# Reading a minibinder's interface with TsaB, swap by swap

Our target is the bacterial protein TsaB.

Target sequence: MQNPSHKFQLLIISIASPLLVGVYREGELIEEISSDKKTSEVLLPIITEMLERYSVESIIYTRGPGSYMAIKLTYIMLKTIEIVRNIPCYGCSAFMVNGGQPVKAIGKLYFIKEKETIITKKYEQPPVTKFALPQRIHDLELDEESTPEYVLPAV

Starting minibinder sequence: NKEEVKKEIRKLIKFFKKNASGNPPIYSAVEDIEEFFVENPDLDYFGLMIAYPVLRMLKKKFLS

The structures and outcomes we discuss are computed predictions, plausible but untested by experiment.

## 1. M49N

The predicted outcome of M49N for engagement of TsaB is a large improvement. In the binder's third helix, M49 rests against target S40 and E41, whereas asparagine only grazes them and target L44. Perhaps a short polar side chain suits this polar spot better than a long greasy one. M49N becomes the current lead.

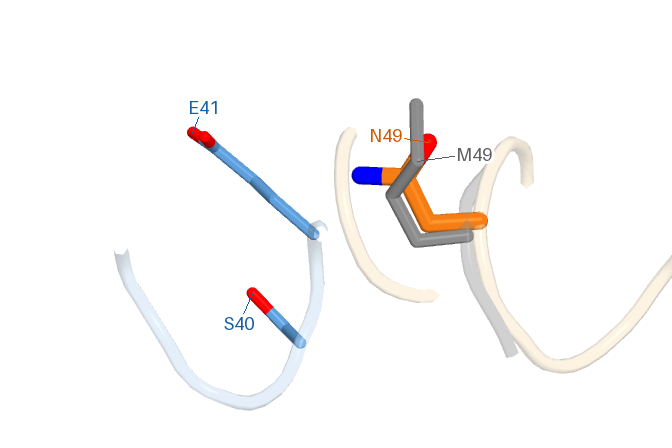
M49N beside target S40 and E41, with the old side chain gray, the new one orange and target residues blue. Dashes in these pictures mark polar contacts in a single prediction; a bond that most other predictions lack is treated as absent in the text.

## 2. D32Y/L43F

Engineered into the current lead, D32Y/L43F is predicted to loosen binding. In the binder's second helix, D32 forms a salt bridge with target K79. Tyrosine trades that for packing against target K72, Y75 and I76 and a hydrogen bond to Y150. Binder S28 and A29 also release K79, and loop position 43 loses target M69. Those losses may outweigh the gains, though we cannot separate the swaps. We keep neither.

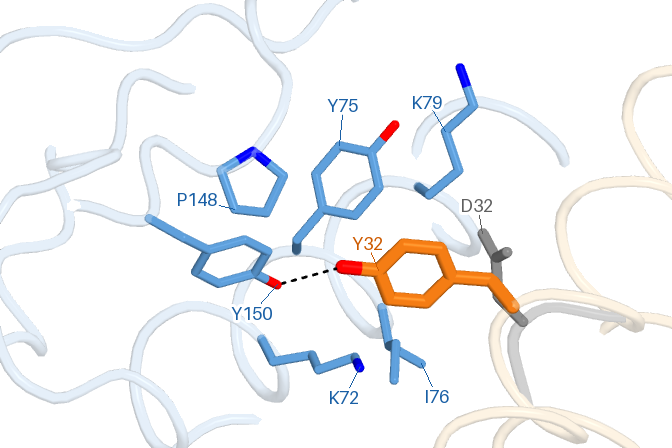
D32Y with target residues including K72, Y75, I76, K79 and Y150.

## 3. L58Q

As a variant of the current lead, L58Q is expected to be a far weaker binder. L58, in the binder's third helix, lies against target T80 and I83. With glutamine, the binder cannot be placed reliably, so we have no new contacts to read. A polar amide probably substitutes poorly for leucine on this largely nonpolar surface. L58 stays.

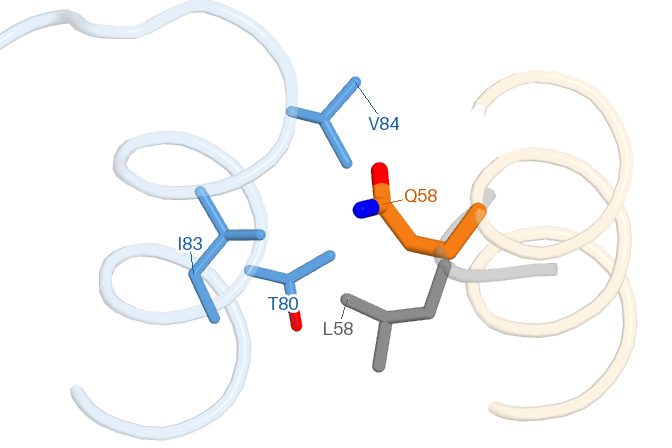
L58Q laid onto the earlier design's pose, near target T80, I83 and V84.

## 4. M57S

M57S, next door in the same helix, disfavors predicted binding. Methionine reaches target T80, while serine merely brushes T80 and V84. A salt bridge appears between binder E39 and target K72, but apparently does not repay the lost packing. We keep M57.

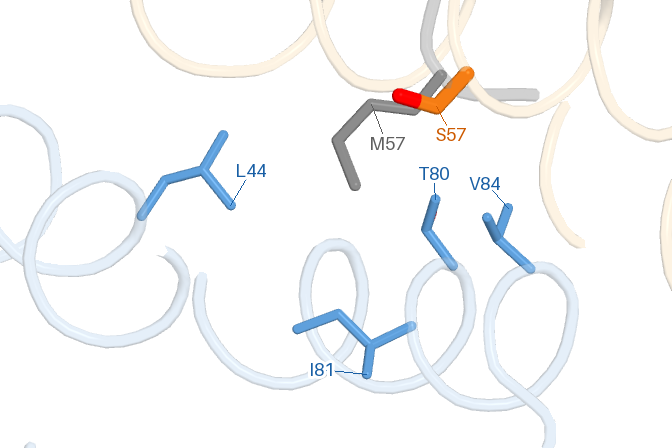
M57S with target L44, T80, I81 and V84.

## 5. I50N

I50N, when placed in the current lead, shifts modelled binding unfavorably. This third-helix isoleucine meets target S40, L73 and M77. Asparagine retains all three and adds a hydrogen bond to the S40 backbone, but binder F36 loses target L73 and binder F46 loses target I76. The amide may unsettle the hydrophobic packing around it, and we set it aside.

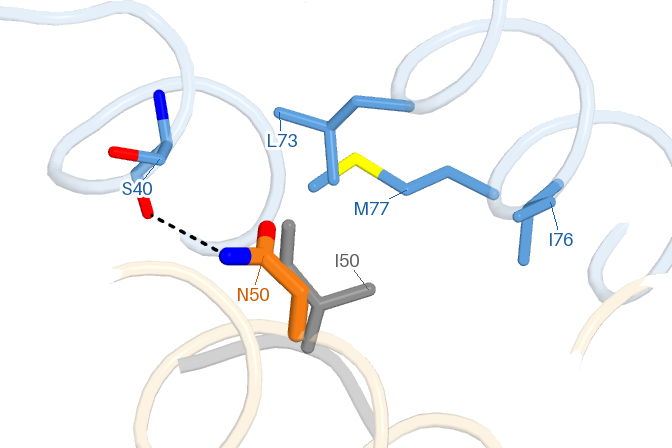
I50N among target S40, L73, I76 and M77.

## 6. I33F

For I33F, the computed outcome is a large loss in target engagement. Both side chains reach from the binder's second helix to target I76, so look at the neighbors: binder I50 loses target L73, and binder M57 loses target T80. Although other contacts form, the bulkier ring may disturb how the third helix sits. I33 stays.

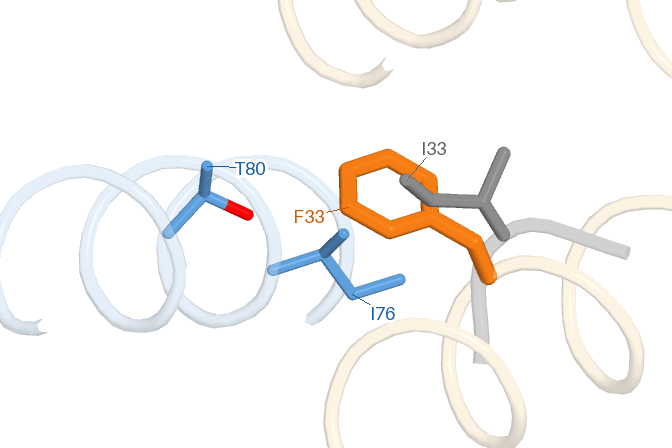
I33F with target I76 and T80.

## 7. D32W/K61D

Built into the current lead, D32W/K61D is predicted to loosen binding sharply. The swaps remove the binder carboxylate that pairs with target K79 and the third-helix lysine that leans on target V84. No dependable arrangement of the complex emerges, so we cannot say what the replacements do or which costs more. Both are dropped.

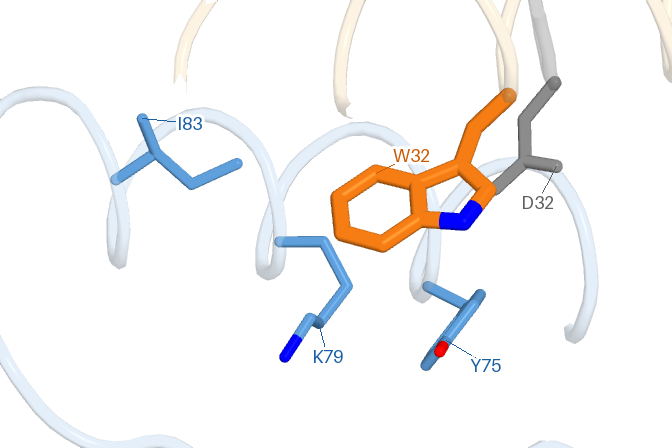
D32W with target Y75, K79 and I83.

## 8. G47S/V54L

The G47S/V54L variant is modelled as a stronger binder than the current lead. Both swaps lie in the third helix, where position 47 has no lasting target contact before or after. At 54, valine meets only target T80, while leucine also reaches L44, I76 and M77. Binder I33 and F46 lose target I76 in the process. Better filling of a hydrophobic patch is a plausible explanation, but serine could contribute too. Both swaps join M49N in the current lead.

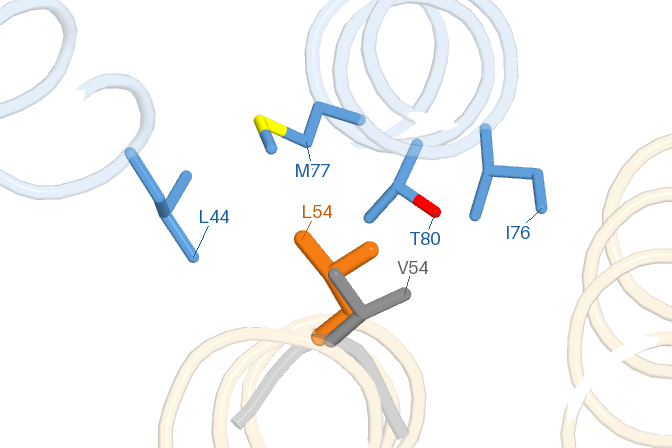
V54L among target L44, I76, M77 and T80.

## 9. F36S/L58Y

Within the binding region, F36S/L58Y strongly disfavors predicted binding. F36, in the binder's second helix, spans target M69, K72, L73 and I76; serine just skims K72 and I76. Tyrosine at 58 keeps target T80 and I83, adds V84 and hydrogen bonds to T80, while binder I26 loses I83. Losing the broad phenylalanine contact may be costly, as may crowding by tyrosine. The lead stands.

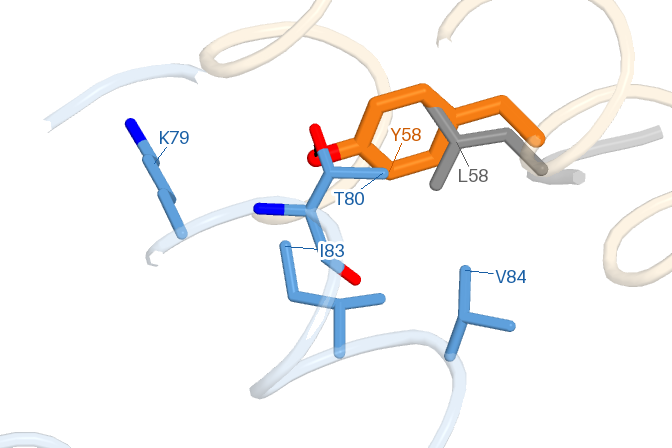
L58Y with target K79, T80, I83 and V84.

## 10. S21K

Placed in the current lead, S21K leaves computed binding about where it was. Position 21 sits in a binder loop, and neither serine nor lysine holds on to TsaB, so the added charge presumably has little to act on. We keep serine.

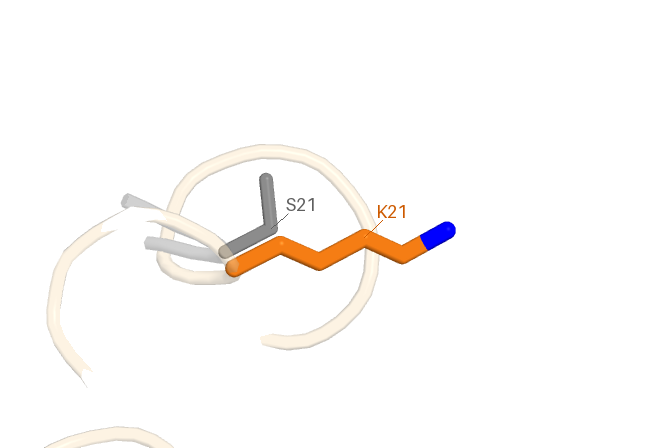
S21K, with no target residue close enough to be drawn.

## 11. L58S/K61R

The expected outcome of L58S/K61R is a large loss in engagement. In the lead, these third-helix residues cover target T80, I83 and V84; the variant has no trustworthy placement. Recalling L58Q, we may suspect the missing leucine, although arginine's share is unknown. Neither swap goes forward.

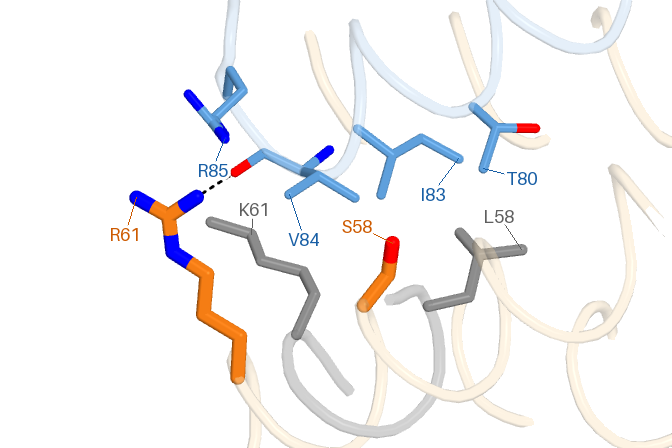
L58S/K61R with target T80, I83, V84 and R85.

## 12. P53I

Introduced into the current lead, P53I tightens predicted binding. Proline sits against target L44, which isoleucine scarcely reaches, so that contact does not explain the gain. Elsewhere, binder I33 regains target I76, and binder F46 moves from target L73 to S40 and E41. Proline lacks the backbone hydrogen that helices use for bonding, so replacing it may let the third helix settle. P53I joins the lead.

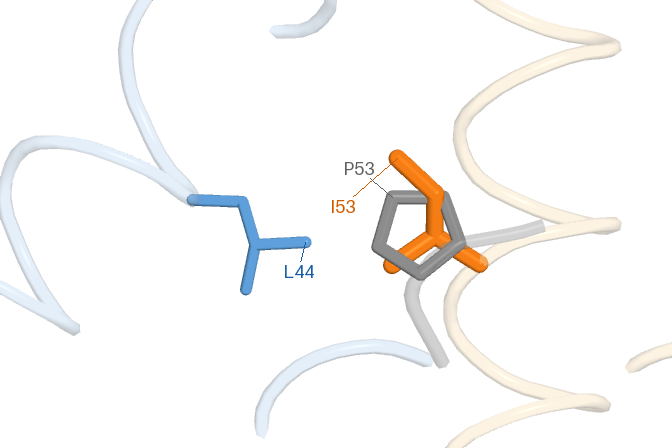
P53I beside target L44.

## 13. I26A/E35R

Compared with the current lead, I26A/E35R is predicted to be a weaker binder. Both swaps are in the second helix. Alanine keeps only a trace of isoleucine's contact with target I83. Arginine reverses the charge at 35, giving up the salt bridge to target K72 without finding another steady partner. Either loss could matter, and we keep both originals.

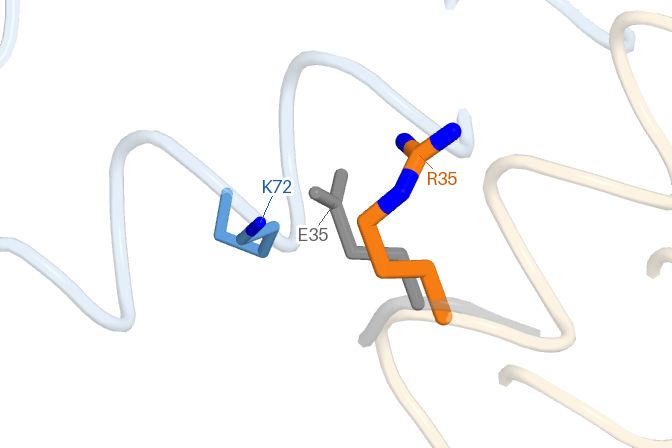
E35R with target K72.

## 14. F46D/K61I

F46D/K61I, within the third helix, has a roughly neutral influence on modelled binding. Phenylalanine lies against target S40 and E41; aspartate keeps S40 but puts a negative charge near E41. A new salt bridge from binder D44 to target K38 may offset that repulsion. Isoleucine at 61 meets target V84, as lysine does. The lead is unchanged.

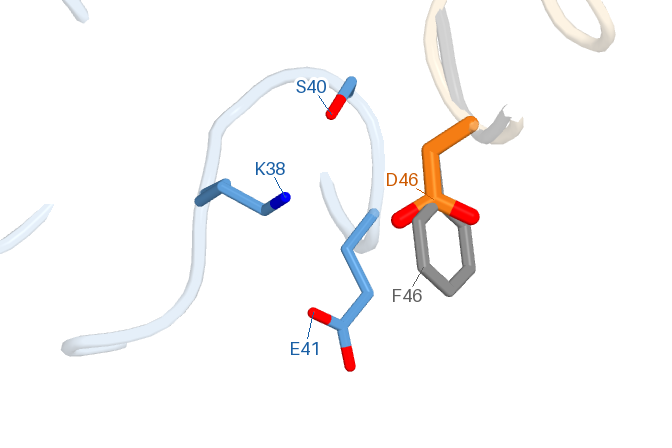
F46D with target K38, S40 and E41.

## 15. F46H

F46H, set into the current lead, leaves predicted binding essentially in place. Histidine lies against target S40 and E41 just as phenylalanine does, suggesting that this polar patch has no special need for a hydrophobic ring. With nothing gained, we keep F46.

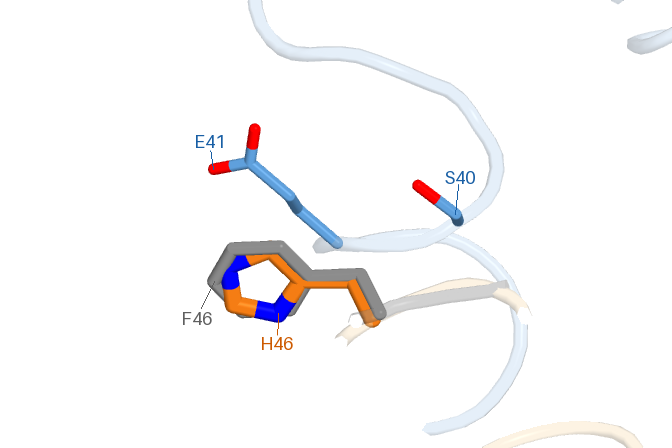
F46H beside target S40 and E41.

## 16. F36M/F46Y

The computed outcome of F36M/F46Y is no real change in engagement. Methionine covers the same target M69, K72, L73 and I76 as phenylalanine, and tyrosine retains target S40 and E41. Position 36 therefore seems able to work with nonpolar bulk other than a ring. The lead stays as it is.

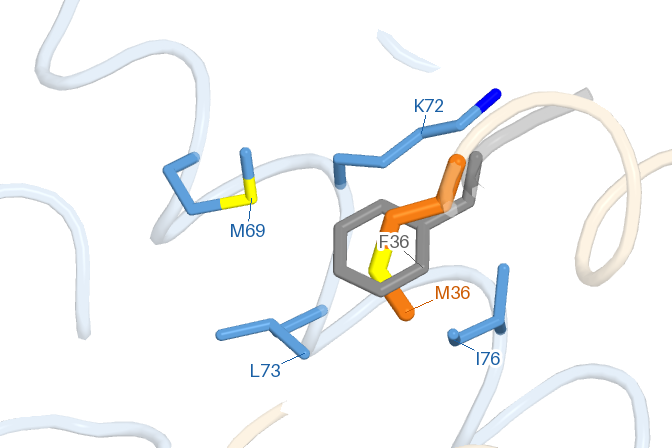
F36M among target M69, K72, L73 and I76.

## 17. D44T

Engineered into the current lead, D44T is expected to preserve binding. This binder loop aspartate only grazes target K38 and S40, and threonine grazes S40 alone. Such light contact probably leaves little to lose. We retain D44.

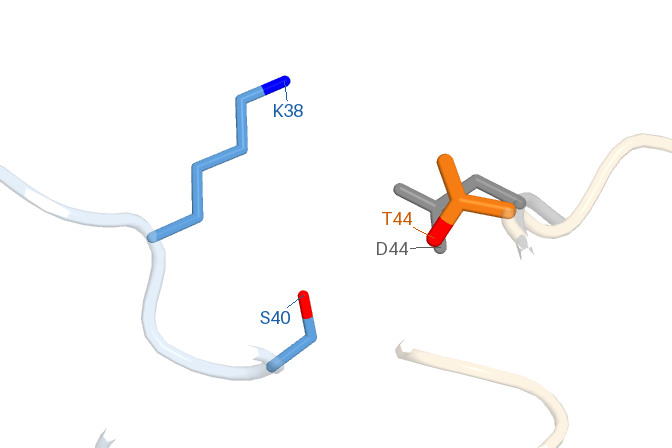
D44T near target K38 and S40.

## 18. F46H/I50T

As a variant of the current lead, F46H/I50T is predicted to bind about equally well. Histidine again keeps target S40 and E41. Threonine gives up isoleucine's contacts with target S40 and L44 but holds L73 and M77. Why does it differ from asparagine? Its branched shape and methyl group may mimic isoleucine, though the lead has also changed, with binder L54 now covering target L44. Neither swap is adopted.

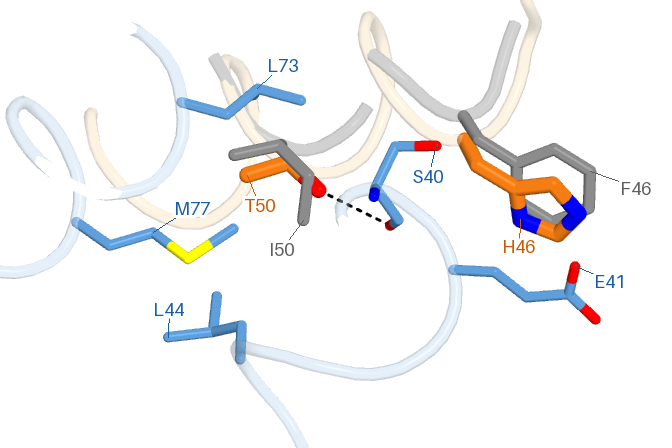
F46H/I50T with target S40, E41, L44, L73 and M77.

## 19. N40R/F46K

N40R/F46K in the binding region disfavors modelled binding. Binder loop position 40 skims target M69 either way. Lysine at 46 loses target S40 but forms a salt bridge with E41, and binder F37 gains target L73 and I76. Meanwhile, binder E35 loses its bridge to target K72, and binder I50 loses target L44. The rearrangement may cost more than it brings, though we cannot assign it to one swap. We keep neither.

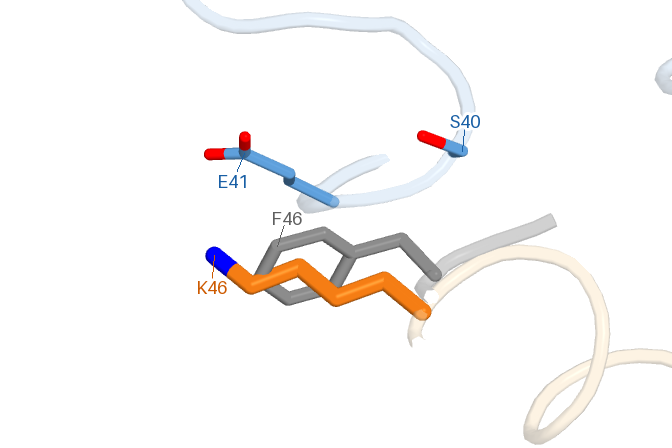
F46K beside target S40 and E41.

## What TsaB wants from a binder

Our best design is G47S/M49N/P53I/V54L, with a confidently modelled interface and far better predicted binding than the start.

Final sequence: NKEEVKKEIRKLIKFFKKNASGNPPIYSAVEDIEEFFVENPDLDYFSLNIAYILLRMLKKKFLS

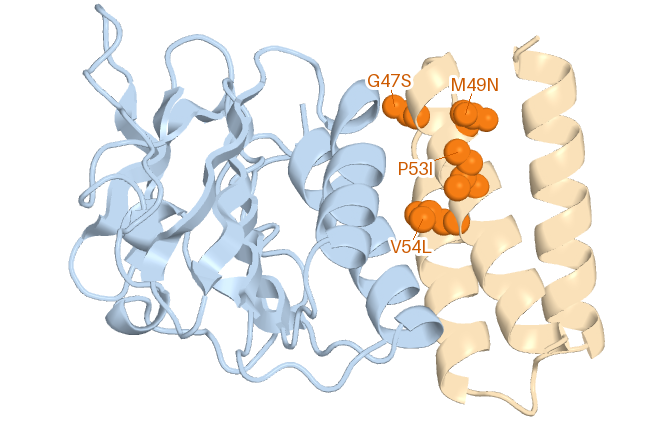
The whole final complex, with TsaB pale blue, the binder pale orange and side chains that differ from the start as orange spheres.

The predictions favor well-fitted hydrophobic side chains along target L44, M69, L73, I76, M77, T80, I83 and V84. The binder's second helix supplies P25, I26, I33 and F36, with methionine apparently acceptable at 36. Its third supplies I50, L54, M57 and L58, with K61 resting on target V84. Alongside, the favored design pairs binder D32 and E35 with target K79 and K72, respectively, while binder S28 hydrogen bonds to K79.

Near target S40 and E41, the predictions prefer asparagine to methionine at binder position 49 and tolerate several side chains at 46. They also prefer isoleucine to proline at 53, and favor S47 and L54 as a pair.

They argue against glutamine at binder position 58, phenylalanine at 33, serine at 57 and asparagine at 50. Combined swaps also caution, less directly, against shrinking 26 or 36, otherwise replacing L58, or removing the acids at 32 and 35. In these models, a new hydrogen bond or salt bridge is no assurance of a gain when the surrounding packing suffers.